# Shaping a Minibinder Against a HEPN Domain Protein

Our target is a bacterial HEPN domain-containing protein.

Its sequence: MKRIALEWISKAEGDFAIVERESRVRKNRNNDAICFHAQQCAEKYLKARLAEAEKAFPKIHDLTVLLDMVQKLEPMWEIHRRDLAFLTDFAVKFRYPGESANAATALEARNLCKAFRKTVRDSLGLHKQ

Our starting minibinder: LAEEAERLYREVHPNASPKIQRVAEARKAHDDRDVARAGPEARRRLLKAIIRMYKRLLVYVLQ

The predicted pose of the binder on its target:
Amino acid sequence: MKRIALEWISKAEGDFAIVERESRVRKNRNNDAICFHAQQCAEKYLKARLAEAEKAFPKIHDLTVLLDMVQKLEPMWEIHRRDLAFLTDFAVKFRYPGESANAATALEARNLCKAFRKTVRDSLGLHKQ
Amino acid sequence: LAEEAERLYREVHPNASPKIQRVAEARKAHDDRDVARAGPEARRRLLKAIIRMYKRLLVYVLQ
Repeated sequence: MKRIALEWISKAEGDFAIVERESRVRKNRNNDAICFHAQQCAEKYLKARLAEAEKAFPKIHDLTVLLDMVQKLEPMWEIHRRDLAFLTDFAVKFRYPGESANAATALEARNLCKAFRKTVRDSLGLHKQ
Repeated sequence: LAEEAERLYREVHPNASPKIQRVAEARKAHDDRDVARAGPEARRRLLKAIIRMYKRLLVYVLQ
């Protein structure tokens, strides 16, 4: 696997660790952070796949645009498209006053992120953590 | 639309790898719940999106 792809995966695993750790918090859980880092994890895994293929990609947060770019490389990842669309807004949605994620939204973001992470890791031959 | 989505799922699932089969099963369960809860307009949009997804997947599983 290319070094740059491994670097993207390492950063994505940092985001996933935050998602998992914060999801276990019982008091004052930061649901916004769970959602944000779930989106970041998915974004970095998409970029890791593009980097492995030596494909350039824009500096964007729209996961469906990144998915379009990997479509010919990983056509079966289409099954995650609506999940990635759901996560896409979390890059910016909760940064500003007026909106906060509830527990149900954070749980959904975590579960969708975890499922996509597993698909990407399986595709890259990373079956163990 | 619901019958077509179901038919397409049954074409995609057996032709996908075991790992993708598990993801497809979870996706279908989630979609069935969302379809059951949606109002008529949202239900049509959701079913069309589901059908589009399966048509794309089917192209690749039958190669």

Every structure and binding outcome here comes from computational prediction, and none has been measured.

## Around the target's E78 and M76

We begin with M53H, in the binder's third helix, where M53 rests against the target's E78 and I79. Applied to this binder, the change is predicted to be highly detrimental to binding. The variant has no reliable placement, so we can only infer that a rigid, polar ring is a poor substitute for flexible methionine against I79.

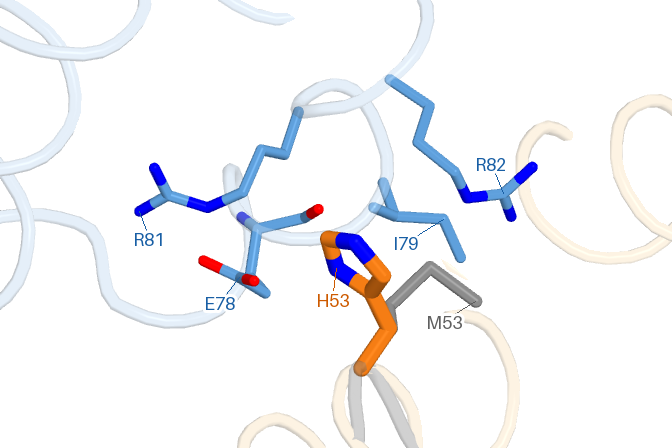
M53H, laid onto the earlier pose near target E78, I79 and R82, with the old side chain gray, the new one orange and target residues blue. In every panel, a dashed line is a polar contact in that particular model; the text goes by what most predictions agree on, which may be fewer bonds.

The next trial is R56N, one turn along the helix. R56 lies against the target's E78 and forms a salt bridge with it, close to the target's positively charged R81. Predicted affinity declines from the current lead, still our starting design. The new contacts are uncertain, but short, neutral asparagine cannot keep that salt bridge, which is the likely cost.

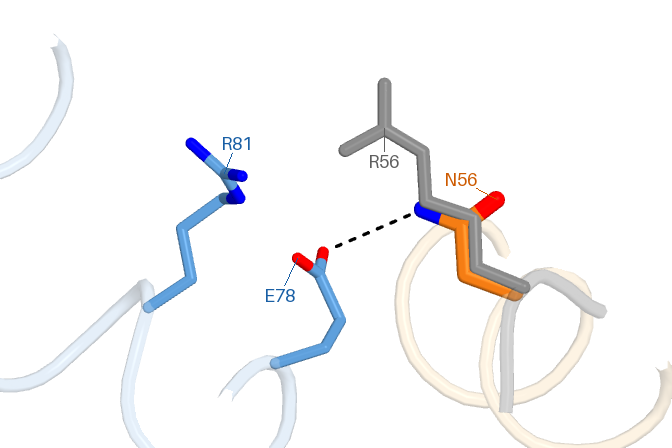
R56N beside target E78 and R81.

Over on the second helix, I20R replaces an isoleucine that touches the target's M76. This variant is expected to lose affinity. No dependable binding arrangement emerges; presumably a long, charged side chain fits badly beside nonpolar methionine.

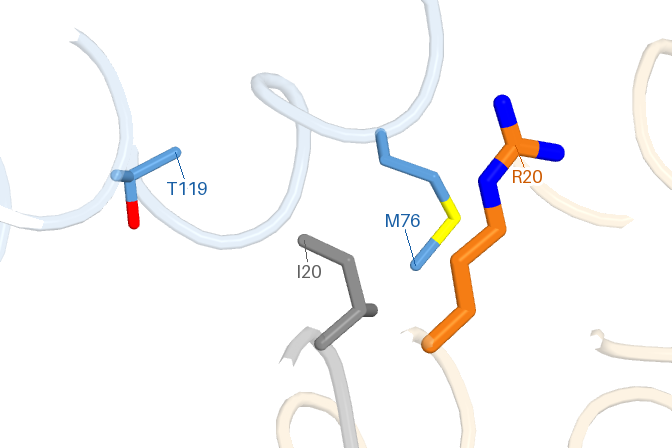
I20R with target M76 and T119.

Now M53K, again replacing the methionine that covers the target's E78 and I79. The modelled complex is likely far looser than with the current lead, and its geometry is uncertain. You might expect lysine to pair with E78, but both substitutions here suggest that nonpolar packing matters more.

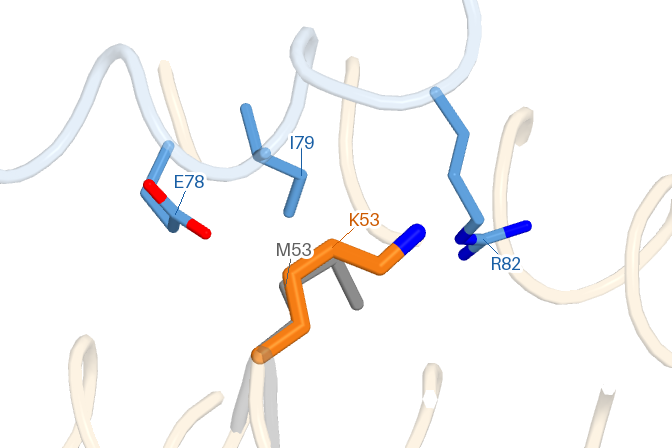
M53K, laid onto the earlier pose near target E78, I79 and R82.

## The second helix, facing I79 and R82

Consider V23M. The binder's valine sits against the target's I79 and H80. This change is predicted to be highly beneficial for binding, and the variant becomes the current lead. M23 keeps only the I79 contact, while binder R27 gains a hydrogen bond to the backbone of I79. Binder R27 also stops packing against target R82, and binder L57 leaves I79. Perhaps the longer, unbranched side chain lets the helix settle into a better position.

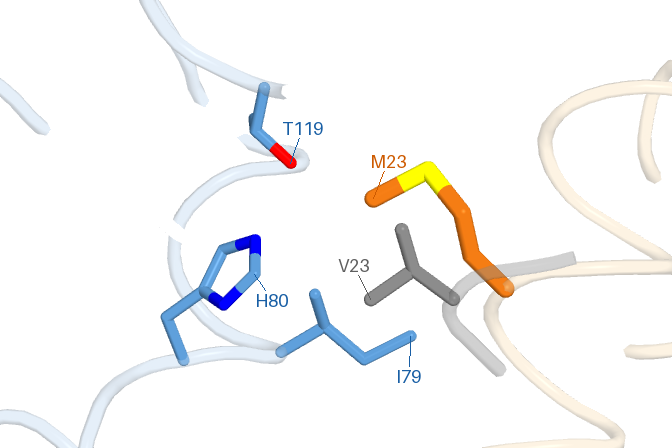
V23M among target I79, H80 and T119.

With M23 carried forward, we try D31N, at an aspartate that forms a salt bridge with the target's R82. The affinity prediction is a steep decline from the current lead. We get no trustworthy structure, but asparagine keeps roughly the shape and removes the charge, so the charge is probably what counts.

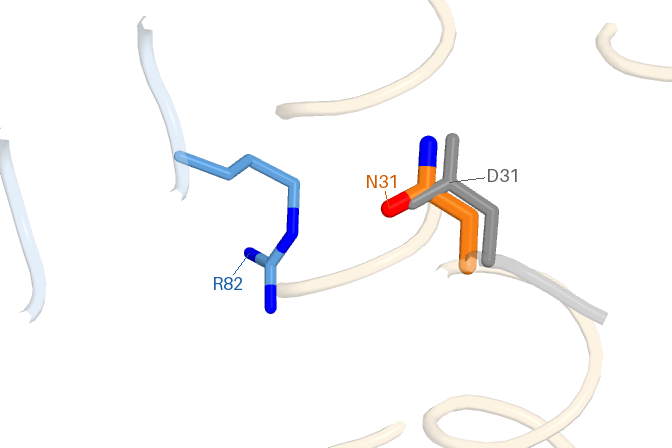
D31N opposite target R82.

M23F puts an aromatic ring where the binder's methionine meets the target's I79. The variant is expected to lose a great deal of affinity, and it cannot be placed with confidence. Valine, methionine and phenylalanine are all hydrophobic, so the preference seems to concern shape: methionine can bend where a broad ring cannot.

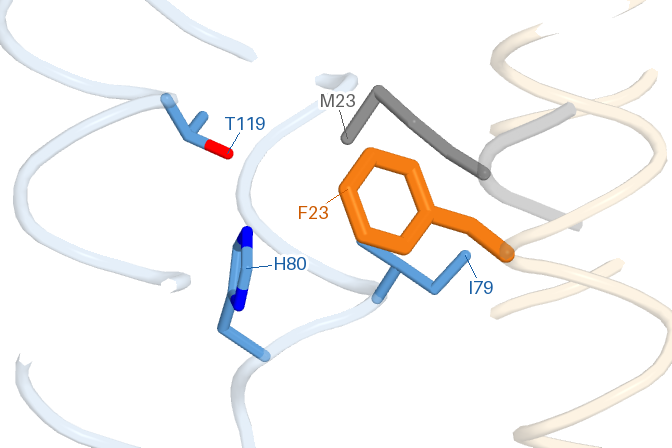
M23F among target I79, H80 and T119.

## The third helix, facing M76

Next comes L57K. In the current lead, L57 leans on the target's M76. The predicted complex is much looser, with no clear binding arrangement. A plausible reason is the cost of stripping water from a charged amine to press it against a nonpolar surface.

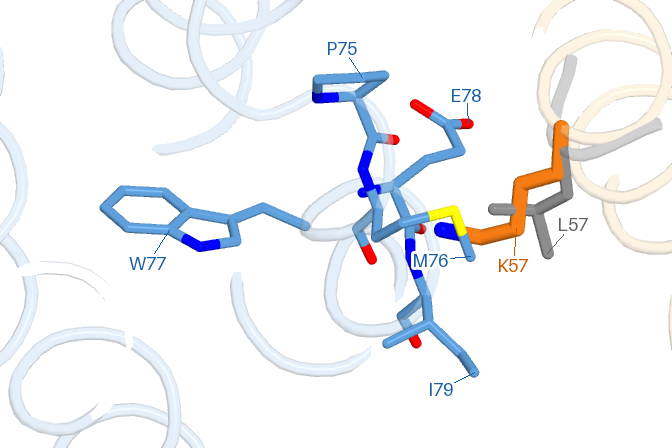
L57K, laid onto the earlier pose beside target P75 through I79.

What about L57M, replacing that same contact with the target's M76? This change is predicted to be detrimental to binding. M57 touches both M76 and E78 on the target, but binder Y60 loses its hold on M76. Methionine does less harm than lysine, probably because it stays nonpolar, while leucine's shape may better support its neighbor's packing.

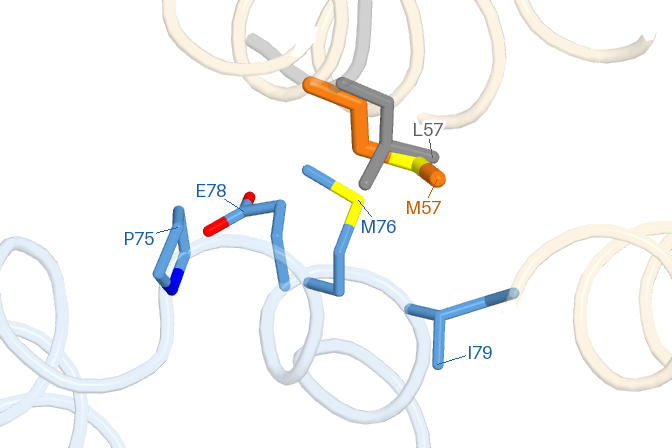
L57M with target P75, M76, E78 and I79.

## Around the target's E108 and R82

H30W changes a second-helix histidine that hydrogen bonds to the target's E108. Computed affinity falls far below the current lead. Without a reliable structure we cannot separate the possible causes: tryptophan may lose the hydrogen bond, or simply be too large.

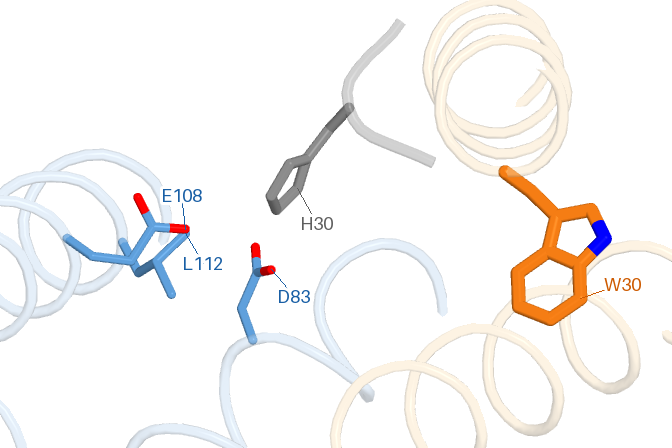
H30W, laid onto the earlier pose near target D83, E108 and L112.

On the third helix, A49N enlarges an alanine that only grazes the target's R82. The variant is expected to lose affinity. N49 makes no consistent target contact, although binder D34 gains a salt bridge with R82 and binder L46 comes to rest against it. These contacts do not explain the decline.

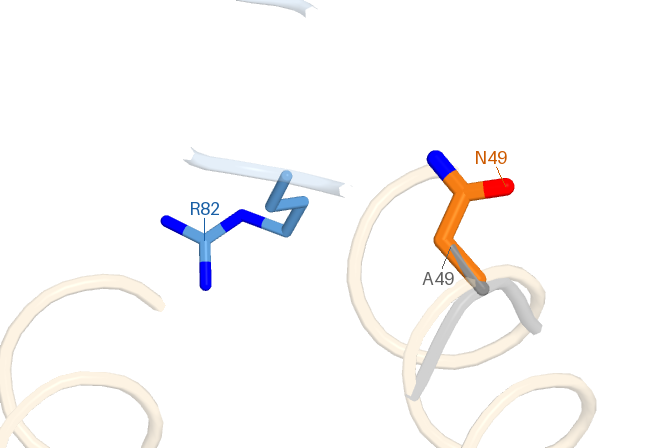
A49N near target R82.

In D31L, leucine replaces the aspartate paired with the target's R82. The modelled complex is likely far looser than with the current lead, and its arrangement is unresolved. Polar and nonpolar neutral replacements have now both fared badly, which strengthens the case for a negative charge here.

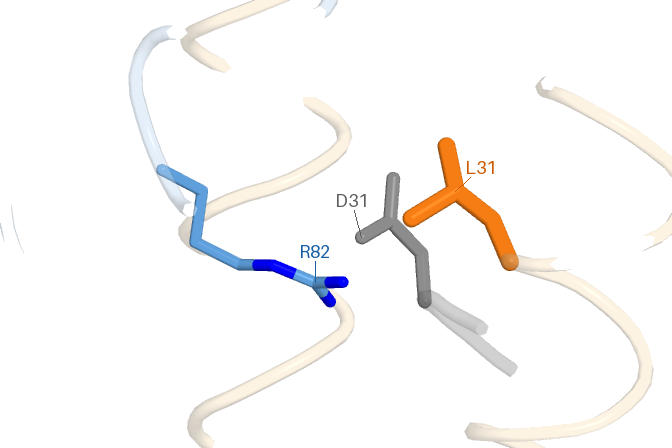
D31L opposite target R82.

Then A49D brings a carboxylate to the position where alanine brushes the target's R82. The change is predicted to be neutral for binding, so A49 stays. D49 still makes only glancing contact, with no salt bridge. Given the asparagine result, its charge may just offset the cost of a larger polar group.

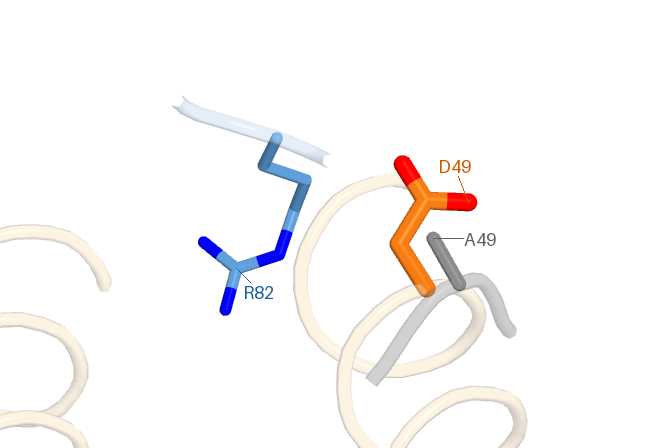
A49D near target R82.

## Back to E78 and M76

R56K replaces the arginine that bridges to the target's E78 near the target's R81. Predicted affinity improves, and the current lead now carries K56 along with M23. Lysine keeps the packing and the salt bridge and remains near R81, while binder L57 regains contact with target I79. Unlike asparagine, lysine preserves the charge, and its smaller tip may be easier to accommodate than arginine's.

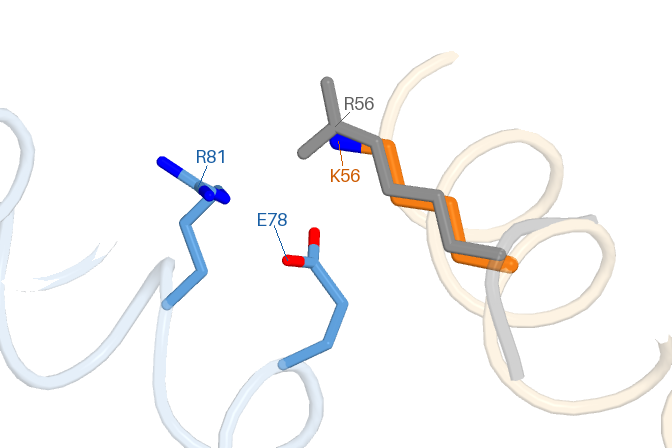
R56K beside target E78 and R81.

I20A trims the isoleucine lying against the target's M76. This variant is expected to gain affinity, and we carry it forward. A20 still touches M76, and binder M23 now reaches it too. Binder L57 trades target I79 for E78, and binder V61 leaves M76. With arginine's result in mind, we can infer that less bulk here helps the second helix nestle against the target.

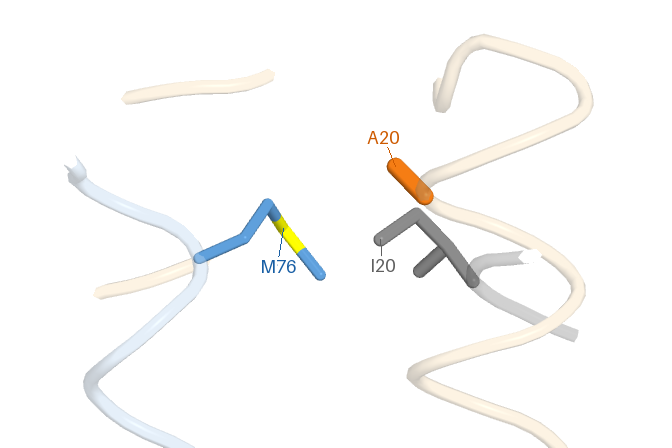
I20A against target M76.

A20S adds a hydroxyl to that alanine, which contacts the target's M76. The predicted complex is about as tight as with the current lead, so we keep A20. Serine holds the same contact, suggesting that small size matters more here than strict hydrophobicity.

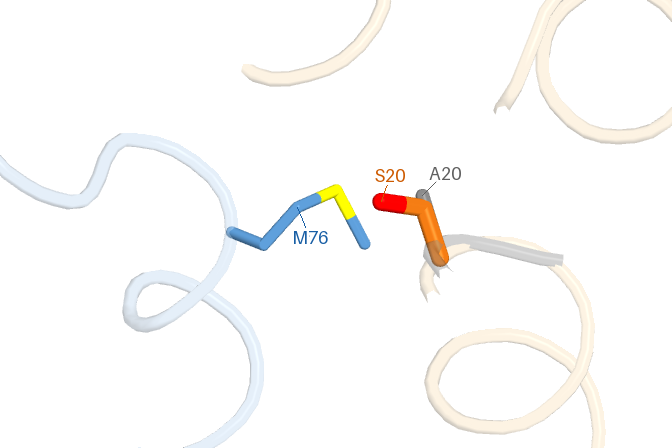
A20S against target M76.

## The interface as a whole

The highest-ranked design combines V23M, R56K and I20A. It is predicted to bind far better than the start, with a confidently modelled interface.

Its sequence: LAEEAERLYREVHPNASPKAQRMAEARKAHDDRDVARAGPEARRRLLKAIIRMYKKLLVYVLQ

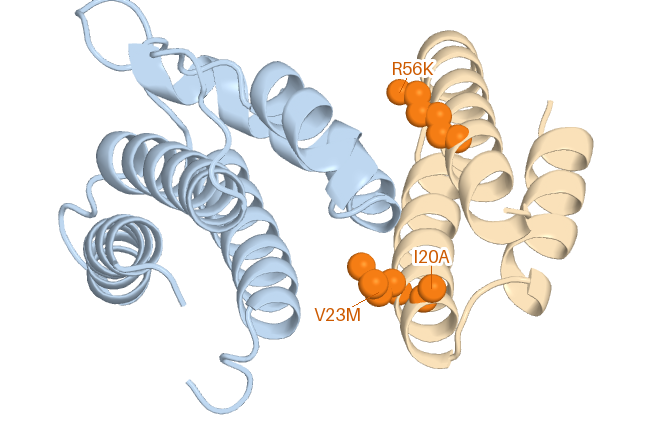
The final complex, with the target pale blue, the binder pale orange and side chains that differ from the start as orange spheres.

So what does this target want? The predictions favor a closely fitted nonpolar surface over its M76 and I79: methionines at binder positions 23 and 53, leucine at 57, and something small, alanine or serine, at 20. Binder Y60 also covers target P75 and M76, though no trial varies it.

Around that patch, they favor complementary charges: aspartate at binder position 31 for the target's R82, and a positive residue at 56, preferably lysine, for the target's E78. Binder R27, also never varied, pairs with target D83 and hydrogen bonds to the backbone of I79. At binder position 49, alanine is enough; aspartate is tolerated and asparagine is disfavored.

As for what to avoid in the binder, the predictions argue against lysine at 53 or 57, histidine at 53, arginine at 20, bulky rings at 23 or 30, and removing the charge at 31 or 56.